# Antibody substitutions against a PepSY domain-containing protein

The target is a PepSY domain-containing protein from candidate division MSBL1: MAVENAREATQIARDFAEKDAGLVYSWVDSVKKKGNKWIVQVSGIMGNFMVKIDAKSGEVISYERVEQT

The starting antibody Fv, numbered sequentially along each chain, is: VH: EVQLEQSGAELMKPGASVKISCKATGYTFTNHYIEWIKQRPGHSLEWIGEIYTGNGKPYYNEKVKGKVTFTADASSNTAYMQLSSLTSEDSAVYYCARRYNGSYYWGQGTTLTVSS VL: DIELTQSPATLSVTPGDSVSLSCRASQSVDDLLHWYQQKSHESPRLLIKYAFRLLSGIPSRFSGSGSGTDFTLSINSVETEDFGVYFCQQLLDTPETFGGGTKLDIK

Modelled complex:
């Protein structure tokens, strides 16, 4: 399913972080779109992640743990 | 099973218009992009544009501005591409395609031949 | 528009050879690059999504690597069924664009 706005992107990123990365009490730090890619930073008790989403398919392309400085 | 079935081959005269259909089965049609791609014999693939089925909004490659019109009909799960003012340069195979569930599905192609 | 340049244009090999096909983008496409195989009179078949993810059902002799501007499709020990044309596609920016293709021929 295509992702047309930031609200949809954040929902996908939060669902992914909670279900697949085990994040608890998650919240979104930032949402950015670069071309056909959404970039969402998600924080939680277990860490911080950057989640990349294909805007046309809704697929999580990749994610990576982000260290807090 | 996801399938994109395109309408059959077309033989057209210069100056005519043609409408190619792309019927989607095996998934929910709305809230997806349908891509349209042209391939002339012996050439690579050319992205013509796309339509978002959530709101019917089309996006066209600048190179085809004024040549093509995209529409979508949610009640029949069908996307359409209309080509106008046909010339021999429009002779090609036209594909519809879409991203779905981590895959990229292509229709079987529709051959358009424009000859005088 | 993001231009994709594939090289070589044609690659002639004997079954059993291992090969690498190149796709270079005129600007970064991050990891939004797909690889397709197209055989005569068929629609393209997706082999690899997002630079390196092999689709289910595609033989493991196929692999992808790279990110940004330089991408490679590798085939370890080419089989007779692998002959055809290979295309890359960038999906980061509109218009989405394709490379010119690499034809894999029998020597």
């Amino acid at each position: 399913m295509a992702v047309e706005n930031a609200r949809e992107a954040t929902q996908i990123a939060r669902d992914f972080a909670e279900k697949d990365a085990g994040l608890v009490y998650s919240w979104v730090d930032s949402v950015k779109k670069k071309g056909n890619k959404w970039i969402v930073q998600v924080s939680g008790i277990m860490g911080n992640f950057m989640v990349k989403i294909d805007a046309k398919s809704g697929e999580v392309i990749s994610y990576e743990r982000v260290e807090q400085t | 099973e996801v399938q994109l079935e395109q309408s059959g081959a077309e033989l057209m005269k210069p100056g005519a218009s043609v409408k190619i259909s792309c019927k989607a089965t095996g998934y929910t049609f709305t809230n997806h992009y349908i891509e349209w791609i042209k391939q002339r014999p012996g050439h690579s693939l050319e992205w013509i544009g796309e339509i978002y089925t959530g709101n019917g909004k089309p996006y066209y490659n600048e190179k085809v501005k004024g040549k093509v019109t995209f529409t979508a009909d949610a009640s029949s799960n069908t996307a359409y591409m209309q080509l106008s003012s046909l010339t021999s340069e429009d002779s090609a195979v036209y594909y519809c395609a879409r991203r779905y569930n981590g895959s990229y599905y292509w229709g079987q192609g529709t051959t358009l031949t424009v000859s005088s | 528009d993001i231009e994709l340049t594939q090289s070589p244009a044609t690659l002639s090999v004997t079954p059993g050879d291992s090969v690498s096909l190149s796709c270079r983008a005129s600007q970064s496409v991050d990891d939004l690059l797909h690889w397709y195989q197209q055989k005569s009179h068929e629609s393209p078949r997706l082999l690899i999504k997002y630079a390196f993810r092999l689709l289910s059902g595609i033989p493991s002799r196929f692999s992808g690597s790279g990110s940004g501007t330089d991408f490679t499709l590798s085939i370890n020990s080419v089989e007779t069924e692998d002959f055809g044309v290979y295309f890359c596609q960038q999906l980061l920016d509109t218009p989405e664009t394709f490379g010119g293709g690499t034809k894999l021929d029998i020597k």

Every structure here, and every gain, loss or tie in binding, is a computational estimate rather than a measurement.

## Design 1: light-chain R53W and E96L

The binder bearing light-chain R53W and E96L is predicted to underperform its parent, the best design so far and here the starting Fv. In the parent, R53 in CDR-L2 forms a salt bridge with target E59 and hydrogen-bonds to the backbone of V60 and I61, while E96 in CDR-L3 pairs with target K56. Neither tryptophan nor leucine can supply those charges. The variant has no reliable pose, and the loss cannot be assigned to either substitution. Both are dropped.

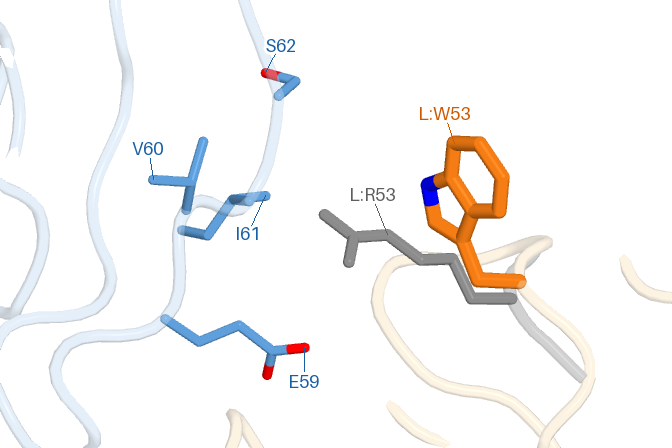
Light-chain R53W overlaid on the parent's pose near target E59, V60 and I61, with the old side chain gray, the new one orange and target residues blue. Throughout, dashed lines are the polar contacts of just the one model drawn; the discussion ignores those that don't recur across predictions.

## Design 2: light-chain D30S and T94Y

With light-chain D30S and T94Y, predicted binding goes down relative to the parent. D30 in CDR-L1 forms a salt bridge with target K37, which neutral serine cannot do. T94 in CDR-L3 only grazes target N36 and K56, and tyrosine adds considerable bulk there. Lost charge, crowding or both could be responsible, but the variant's pose is too uncertain to tell. The parent stays.

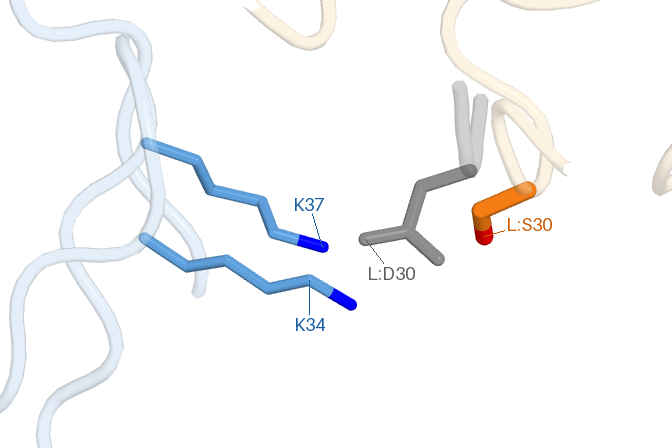
Light-chain D30S overlaid on the parent's pose near target K34 and K37.

## Design 3: heavy-chain Y100G

The heavy-chain Y100G variant's predicted engagement with the target strengthens. Y100 in CDR-H3 has no consistent contact with the target, and glycine just brushes target S57. Elsewhere, light-chain E96 gains a hydrogen bond to target N36. Since glycine offers no side chain, the benefit is probably indirect: removing an idle ring and freeing the backbone may let the loops settle more comfortably. This design becomes the parent.

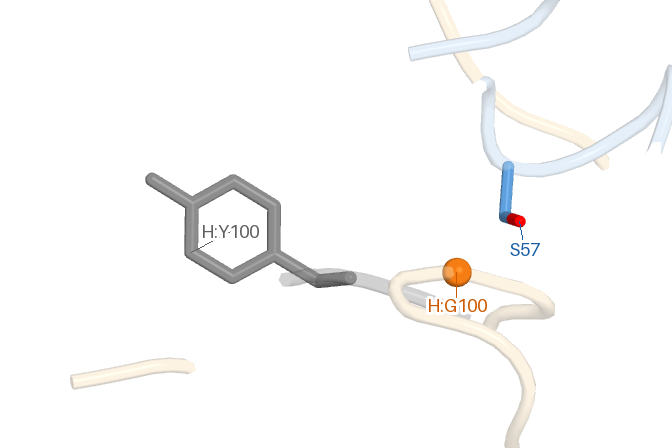
Heavy-chain Y100G beside target S57.

## Design 4: heavy-chain R99H

In the modelled complex, the heavy-chain R99H variant binds about as favorably as the parent. R99 in CDR-H3 forms a salt bridge with target D54 and lies against K56. Histidine gives up the bridge but rests against K56 and S57, while light-chain L92 and E96 each lose a hydrogen bond to target N36.

The tie suggests that the bridge is replaceable. Perhaps a mostly neutral histidine compensates by sitting more easily beside a lysine than arginine does. R99 is retained.

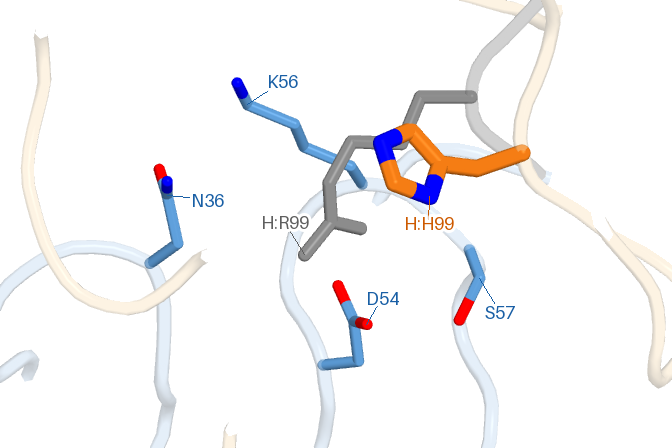
Heavy-chain R99H among target D54, K56 and S57.

## Design 5: heavy-chain Y33D and light-chain Y50Q

Consider heavy-chain Y33D with light-chain Y50Q, a pair predicted to worsen binding greatly. Y33 in CDR-H1 lies against target A2 and K56. Y50 in CDR-L2 covers target D54, E59 and I61 and hydrogen-bonds to D54. Smaller polar side chains cannot reproduce these broad aromatic surfaces, which plausibly explains the drop, although no dependable pose emerges and the individual costs are unknown. Both tyrosines stay.

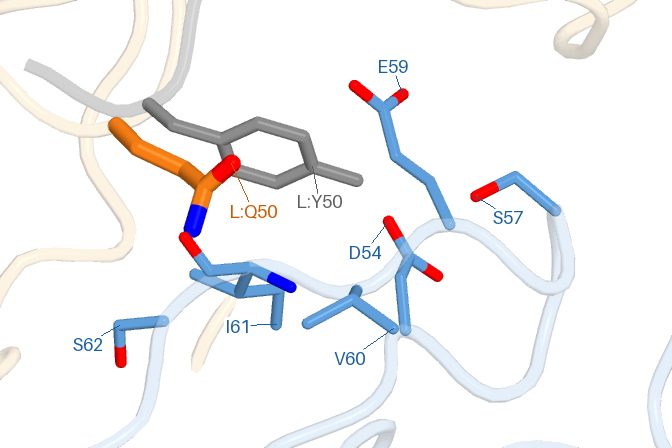
Light-chain Y50Q overlaid on the parent's pose near target D54, E59 and I61.

## Design 6: heavy-chain R99Y

Heavy-chain R99Y is a large predicted regression from the parent. Arginine's salt bridge to target D54 is no longer possible, and the model cannot place the variant with confidence. Charge alone is an unlikely explanation, because histidine loses the same bridge at no evident cost. The longer, rigid tyrosine may fit poorly beside target K56. The substitution is dropped.

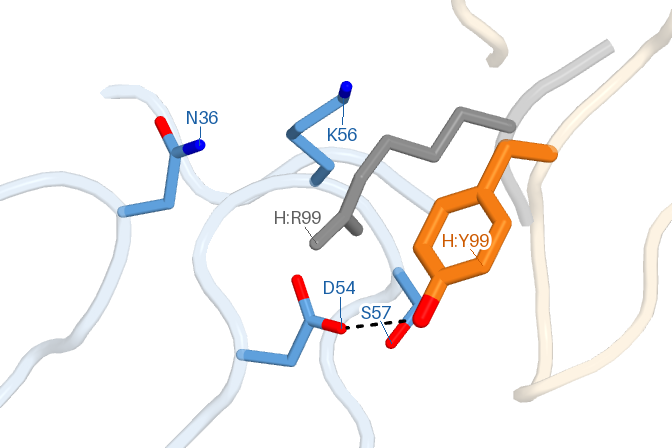
Heavy-chain R99Y near target D54, K56 and S57.

## Design 7: light-chain R53L

The binder bearing light-chain R53L is predicted to perform like the parent. Arginine's salt bridge to target E59 and its hydrogen bonds to the V60 and I61 backbone give way to a faint leucine contact with I61. Light-chain E96 also loses its hydrogen bond to target N36.

Polar contacts can be worth less than they appear, since forming them means shedding bound water. The result hints that design 1 suffers from tryptophan's bulk or from E96L, more than from losing arginine. The parent is unchanged.

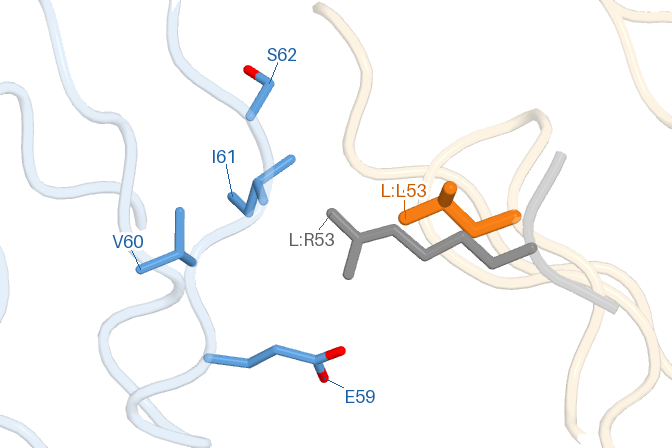
Light-chain R53L near target E59, V60 and I61.

## Design 8: heavy-chain R99Y and light-chain R53M

With heavy-chain R99Y and light-chain R53M, computed binding falls below the parent's. The pair removes the arginines that reach target D54 and E59, and no trustworthy pose results. R99Y is damaging by itself, so it is the likelier cause. The drop is smaller than in design 6, but the contacts cannot show whether methionine helps. Neither substitution is kept.

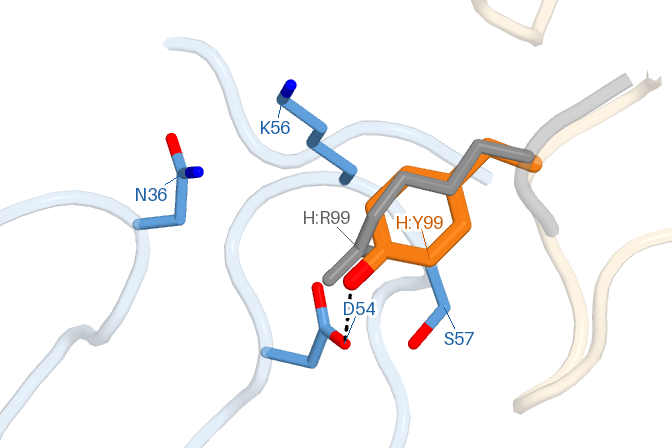
Heavy-chain R99Y, one of this design's substitutions, near target D54, K56 and S57.

## Design 9: light-chain Y50V

The light-chain Y50V variant's predicted engagement with the target fades. The parent's tyrosine spans target D54, E59 and I61, whereas valine is short, branched and has no hydroxyl to offer D54. Its placement is uncertain, but the result suggests that a hydrophobic side chain is not enough here and that the ring's reach or shape matters. Y50 stays.

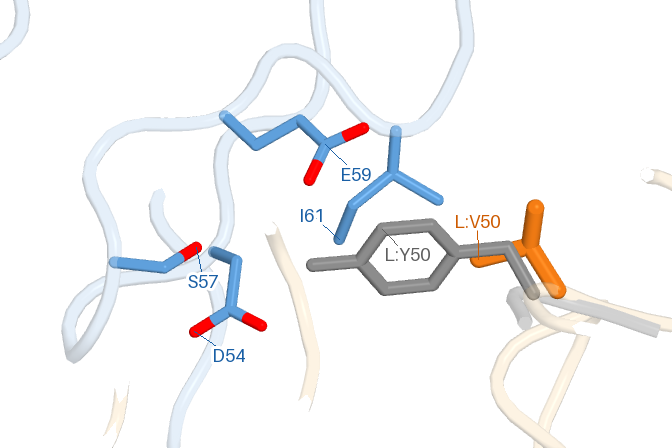
Light-chain Y50V overlaid on the parent's pose near target D54, E59 and I61.

## Design 10: light-chain L32D

In the modelled complex, the light-chain L32D variant binds more favorably than the parent. L32 in CDR-L1 sits against target K37 and I61. Aspartate gives up I61, stays against K37 and adds a salt bridge to it. Matching the lysine's charge appears to be worth more than leucine's nonpolar contact, even though light-chain Y50 loses its contacts with target D54 and E59. This design becomes the parent.

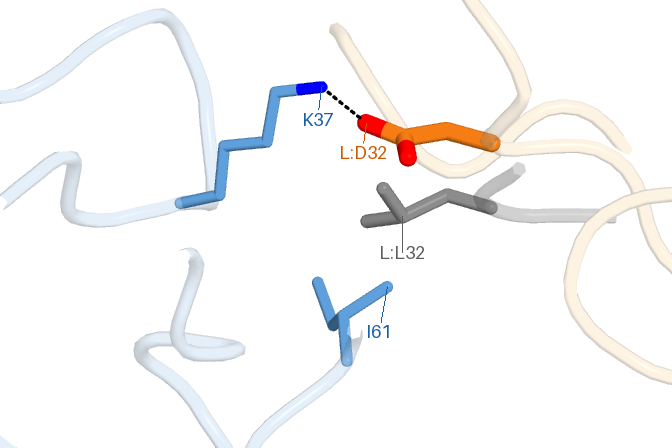
Light-chain L32D beside target K37 and I61.

## Design 11: light-chain L91I and D93E

Consider light-chain L91I with D93E, a conservative CDR-L3 pair predicted to improve binding. Position 91 hydrogen-bonds to target N36 through its backbone both before and after, and position 93 continues to skim target G35 and N36. Light-chain E96 picks up a hydrogen bond to N36.

A subtle adjustment of the loop is possible, but these contacts explain little, and neither substitution can take the credit alone. Both pass into the new parent.

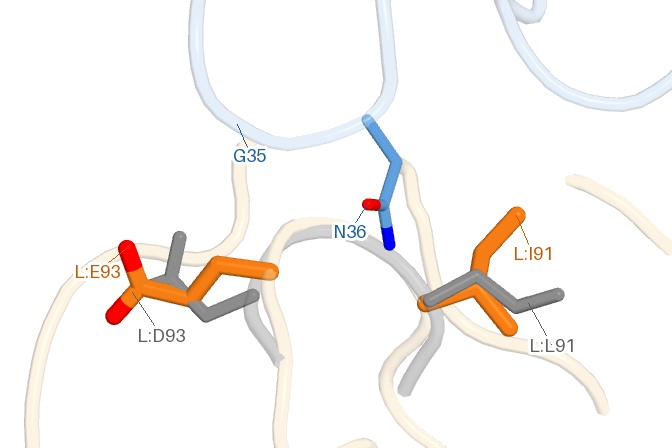
Light-chain L91I and D93E beside target G35 and N36.

## Design 12: heavy-chain R99P

Heavy-chain R99P is a predicted regression from the parent. Proline still touches target K56 and removes the close approach of like charges, but it loses the salt bridge to D54. Heavy-chain E35 gains a bridge to target K56 and light-chain Y50 a hydrogen bond to target D54, while light-chain L92 loses its backbone pairing with target N36.

Given that histidine is tolerated, proline's constraint on the CDR-H3 backbone may matter more than the missing charge. R99 stays.

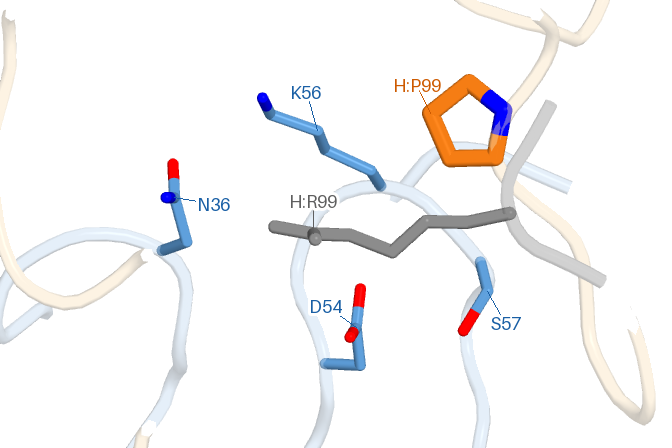
Heavy-chain R99P near target N36, D54 and K56.

## Design 13: light-chain L92E

The binder bearing light-chain L92E is predicted to underperform the parent. L92 in CDR-L3 rests against target K34 and pairs backbone to backbone with N36. Glutamate trades both for a salt bridge to K37. In the light chain, D30 also loses its bridge to target K34, D32 its packing against K37 and E96 its hydrogen bond to N36, although Y50 regains one to D54.

Target K37 already has light-chain D30 and D32 as partners, so another acid probably adds little while disturbing its neighbors. L92 is retained.

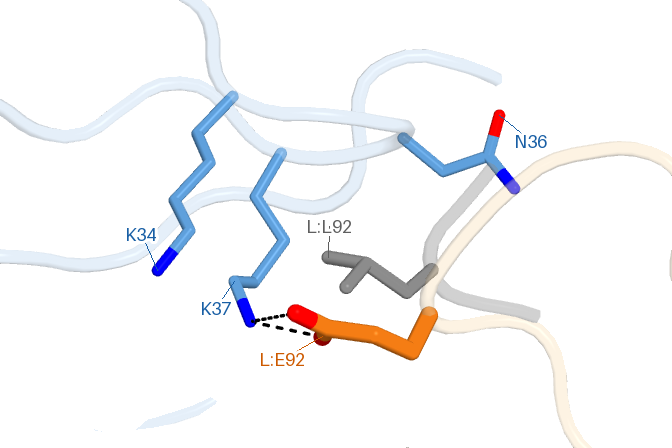
Light-chain L92E among target K34, N36 and K37.

## Design 14: light-chain D30N and I91P

With light-chain D30N and I91P, predicted binding goes down. D30 forms salt bridges with target K34 and K37, whereas asparagine, similar in shape but neutral, only grazes K37. Proline keeps position 91's backbone hydrogen bond to target N36. Farther away, contacts shift in both directions, with light-chain D32 losing its packing against target K37.

The lost charge is a plausible cause and would fit design 2, but proline may also strain CDR-L3. Both substitutions are dropped.

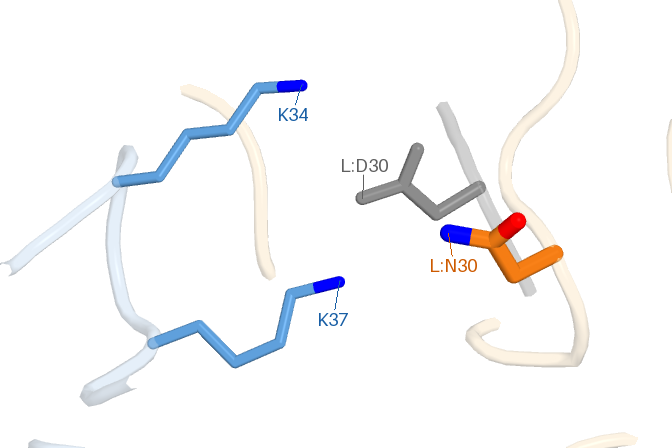
Light-chain D30N near target K34 and K37.

## Design 15: light-chain Y50R

The light-chain Y50R variant's engagement with the target is expected to weaken. In this parent, Y50 lies against target I61. Arginine keeps that contact and adds a salt bridge to D54, and heavy-chain E35 gains one to target K56. However, neighboring light-chain R53 loses its hold on I61.

As with valine, a flat aromatic ring seems hard to replace. The new arginine may also compete with heavy-chain R99 for target D54. The parent stays.

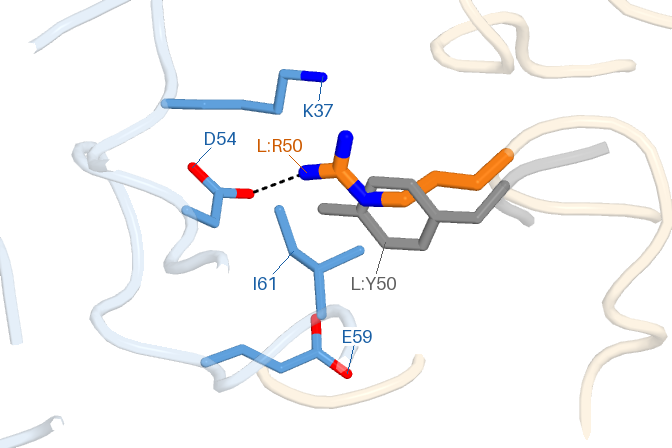
Light-chain Y50R near target D54, E59 and I61.

## Design 16: light-chain K49N

In the modelled complex, the light-chain K49N variant binds about as favorably as the parent. The framework lysine forms a salt bridge with target E59, while asparagine makes no lasting contact, and light-chain E96 loses its hydrogen bond to target N36. As with R53L, giving up a bridge to E59 seems to cost little. K49 is retained.

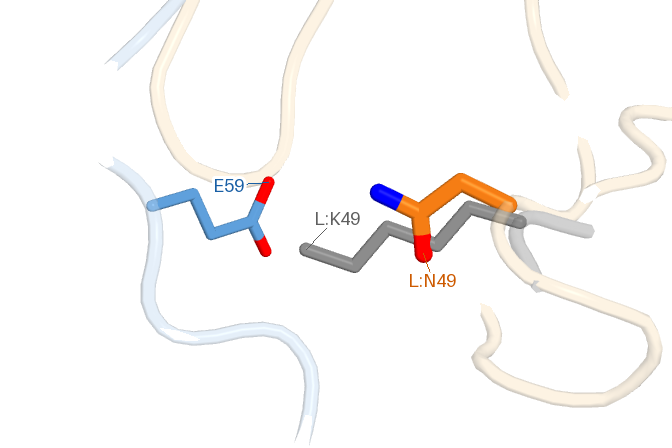
Light-chain K49N near target E59.

## Design 17: heavy-chain Y33W and light-chain T94Y

Consider heavy-chain Y33W with light-chain T94Y, a pair predicted to worsen binding sharply. Y33 touches target A2, E4 and K56 and hydrogen-bonds to E4, but tryptophan keeps only the K56 contact. Y94, unlike the loosely engaged threonine, presses against target G35 and N36 and hydrogen-bonds to N36 and K56.

Despite those gains, heavy-chain R99 loses its bridge to target D54 and light-chain L92 its backbone pairing with target N36. Larger rings on both sides of K56 may crowd the site, though their effects cannot be separated. Neither is kept.

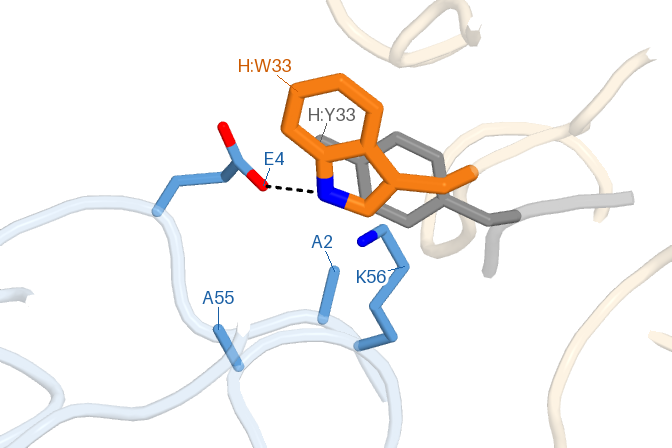
Heavy-chain Y33W near target A2, E4 and K56.

## Design 18: heavy-chain S103T and light-chain T94N

Heavy-chain S103T with light-chain T94N is a predicted improvement on the parent. Position 103 in CDR-H3 has no persistent target contact as either residue. N94 turns threonine's glancing approach into hydrogen bonds with target N36 and K56. Heavy-chain N101 gains a backbone hydrogen bond to target E59, while heavy-chain N31 loses its backbone pairing with target A2 and heavy-chain Y33 lets go of target E4.

Asparagine reaches the same polar partners as tyrosine with much less bulk, which may explain the gain, although an indirect contribution from S103T cannot be excluded. Both substitutions are carried forward.

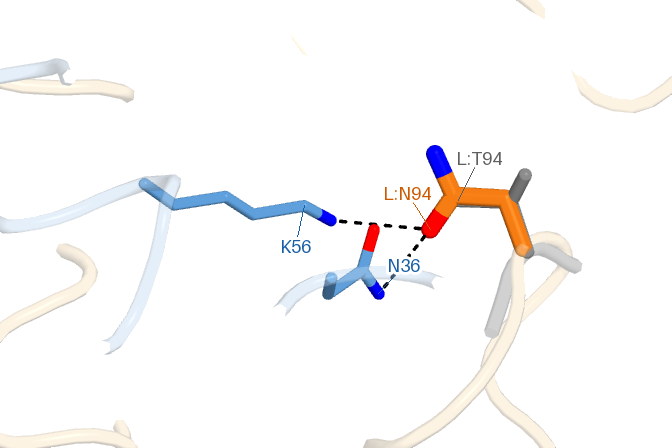
Light-chain T94N beside target N36 and K56.

## The resulting design

Design 18 is the best overall and is predicted to bind far better than the starting Fv, with moderate confidence in its interface. It carries heavy-chain Y100G and S103T and light-chain L32D, L91I, D93E and T94N.

Its sequence is: VH: EVQLEQSGAELMKPGASVKISCKATGYTFTNHYIEWIKQRPGHSLEWIGEIYTGNGKPYYNEKVKGKVTFTADASSNTAYMQLSSLTSEDSAVYYCARRGNGTYYWGQGTTLTVSS VL: DIELTQSPATLSVTPGDSVSLSCRASQSVDDDLHWYQQKSHESPRLLIKYAFRLLSGIPSRFSGSGSGTDFTLSINSVETEDFGVYFCQQILENPETFGGGTKLDIK

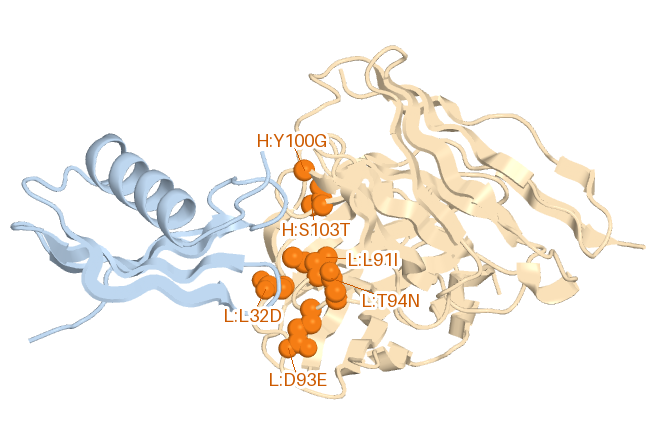
The whole final complex, with the target pale blue, the binder pale orange and side chains that differ from the start shown as orange spheres.

## What this target wants from a binder

The predictions favor acidic partners for the target's lysines. Light-chain D30 and D32 serve K34 and K37, while heavy-chain E50 and light-chain E96 pair with K56. Of these, only D32 has the support of a single substitution. Target N36 is held by the backbone of light-chain I91 and L92 and by N94 and E96, so the models favor an undisturbed CDR-L3 with leucine at 92 and, more tentatively, a compact polar residue at 94.

They also favor tyrosine at light-chain 50, against target I61, and probably at heavy-chain 33, against A2 and K56. Heavy-chain 99 accepts arginine or histidine beside target D54 and K56, and its neighbor at 100 does better as glycine than as tyrosine. Salt bridges from light-chain 49 and 53 to target E59 each appear dispensable.

The predictions argue against tyrosine or proline at heavy-chain 99 and, on the evidence of paired substitutions only, against neutralizing light-chain D30 or adding bulky rings around target K56. They also discourage adding a salt bridge at the expense of established contacts, as light-chain L92E and Y50R both do.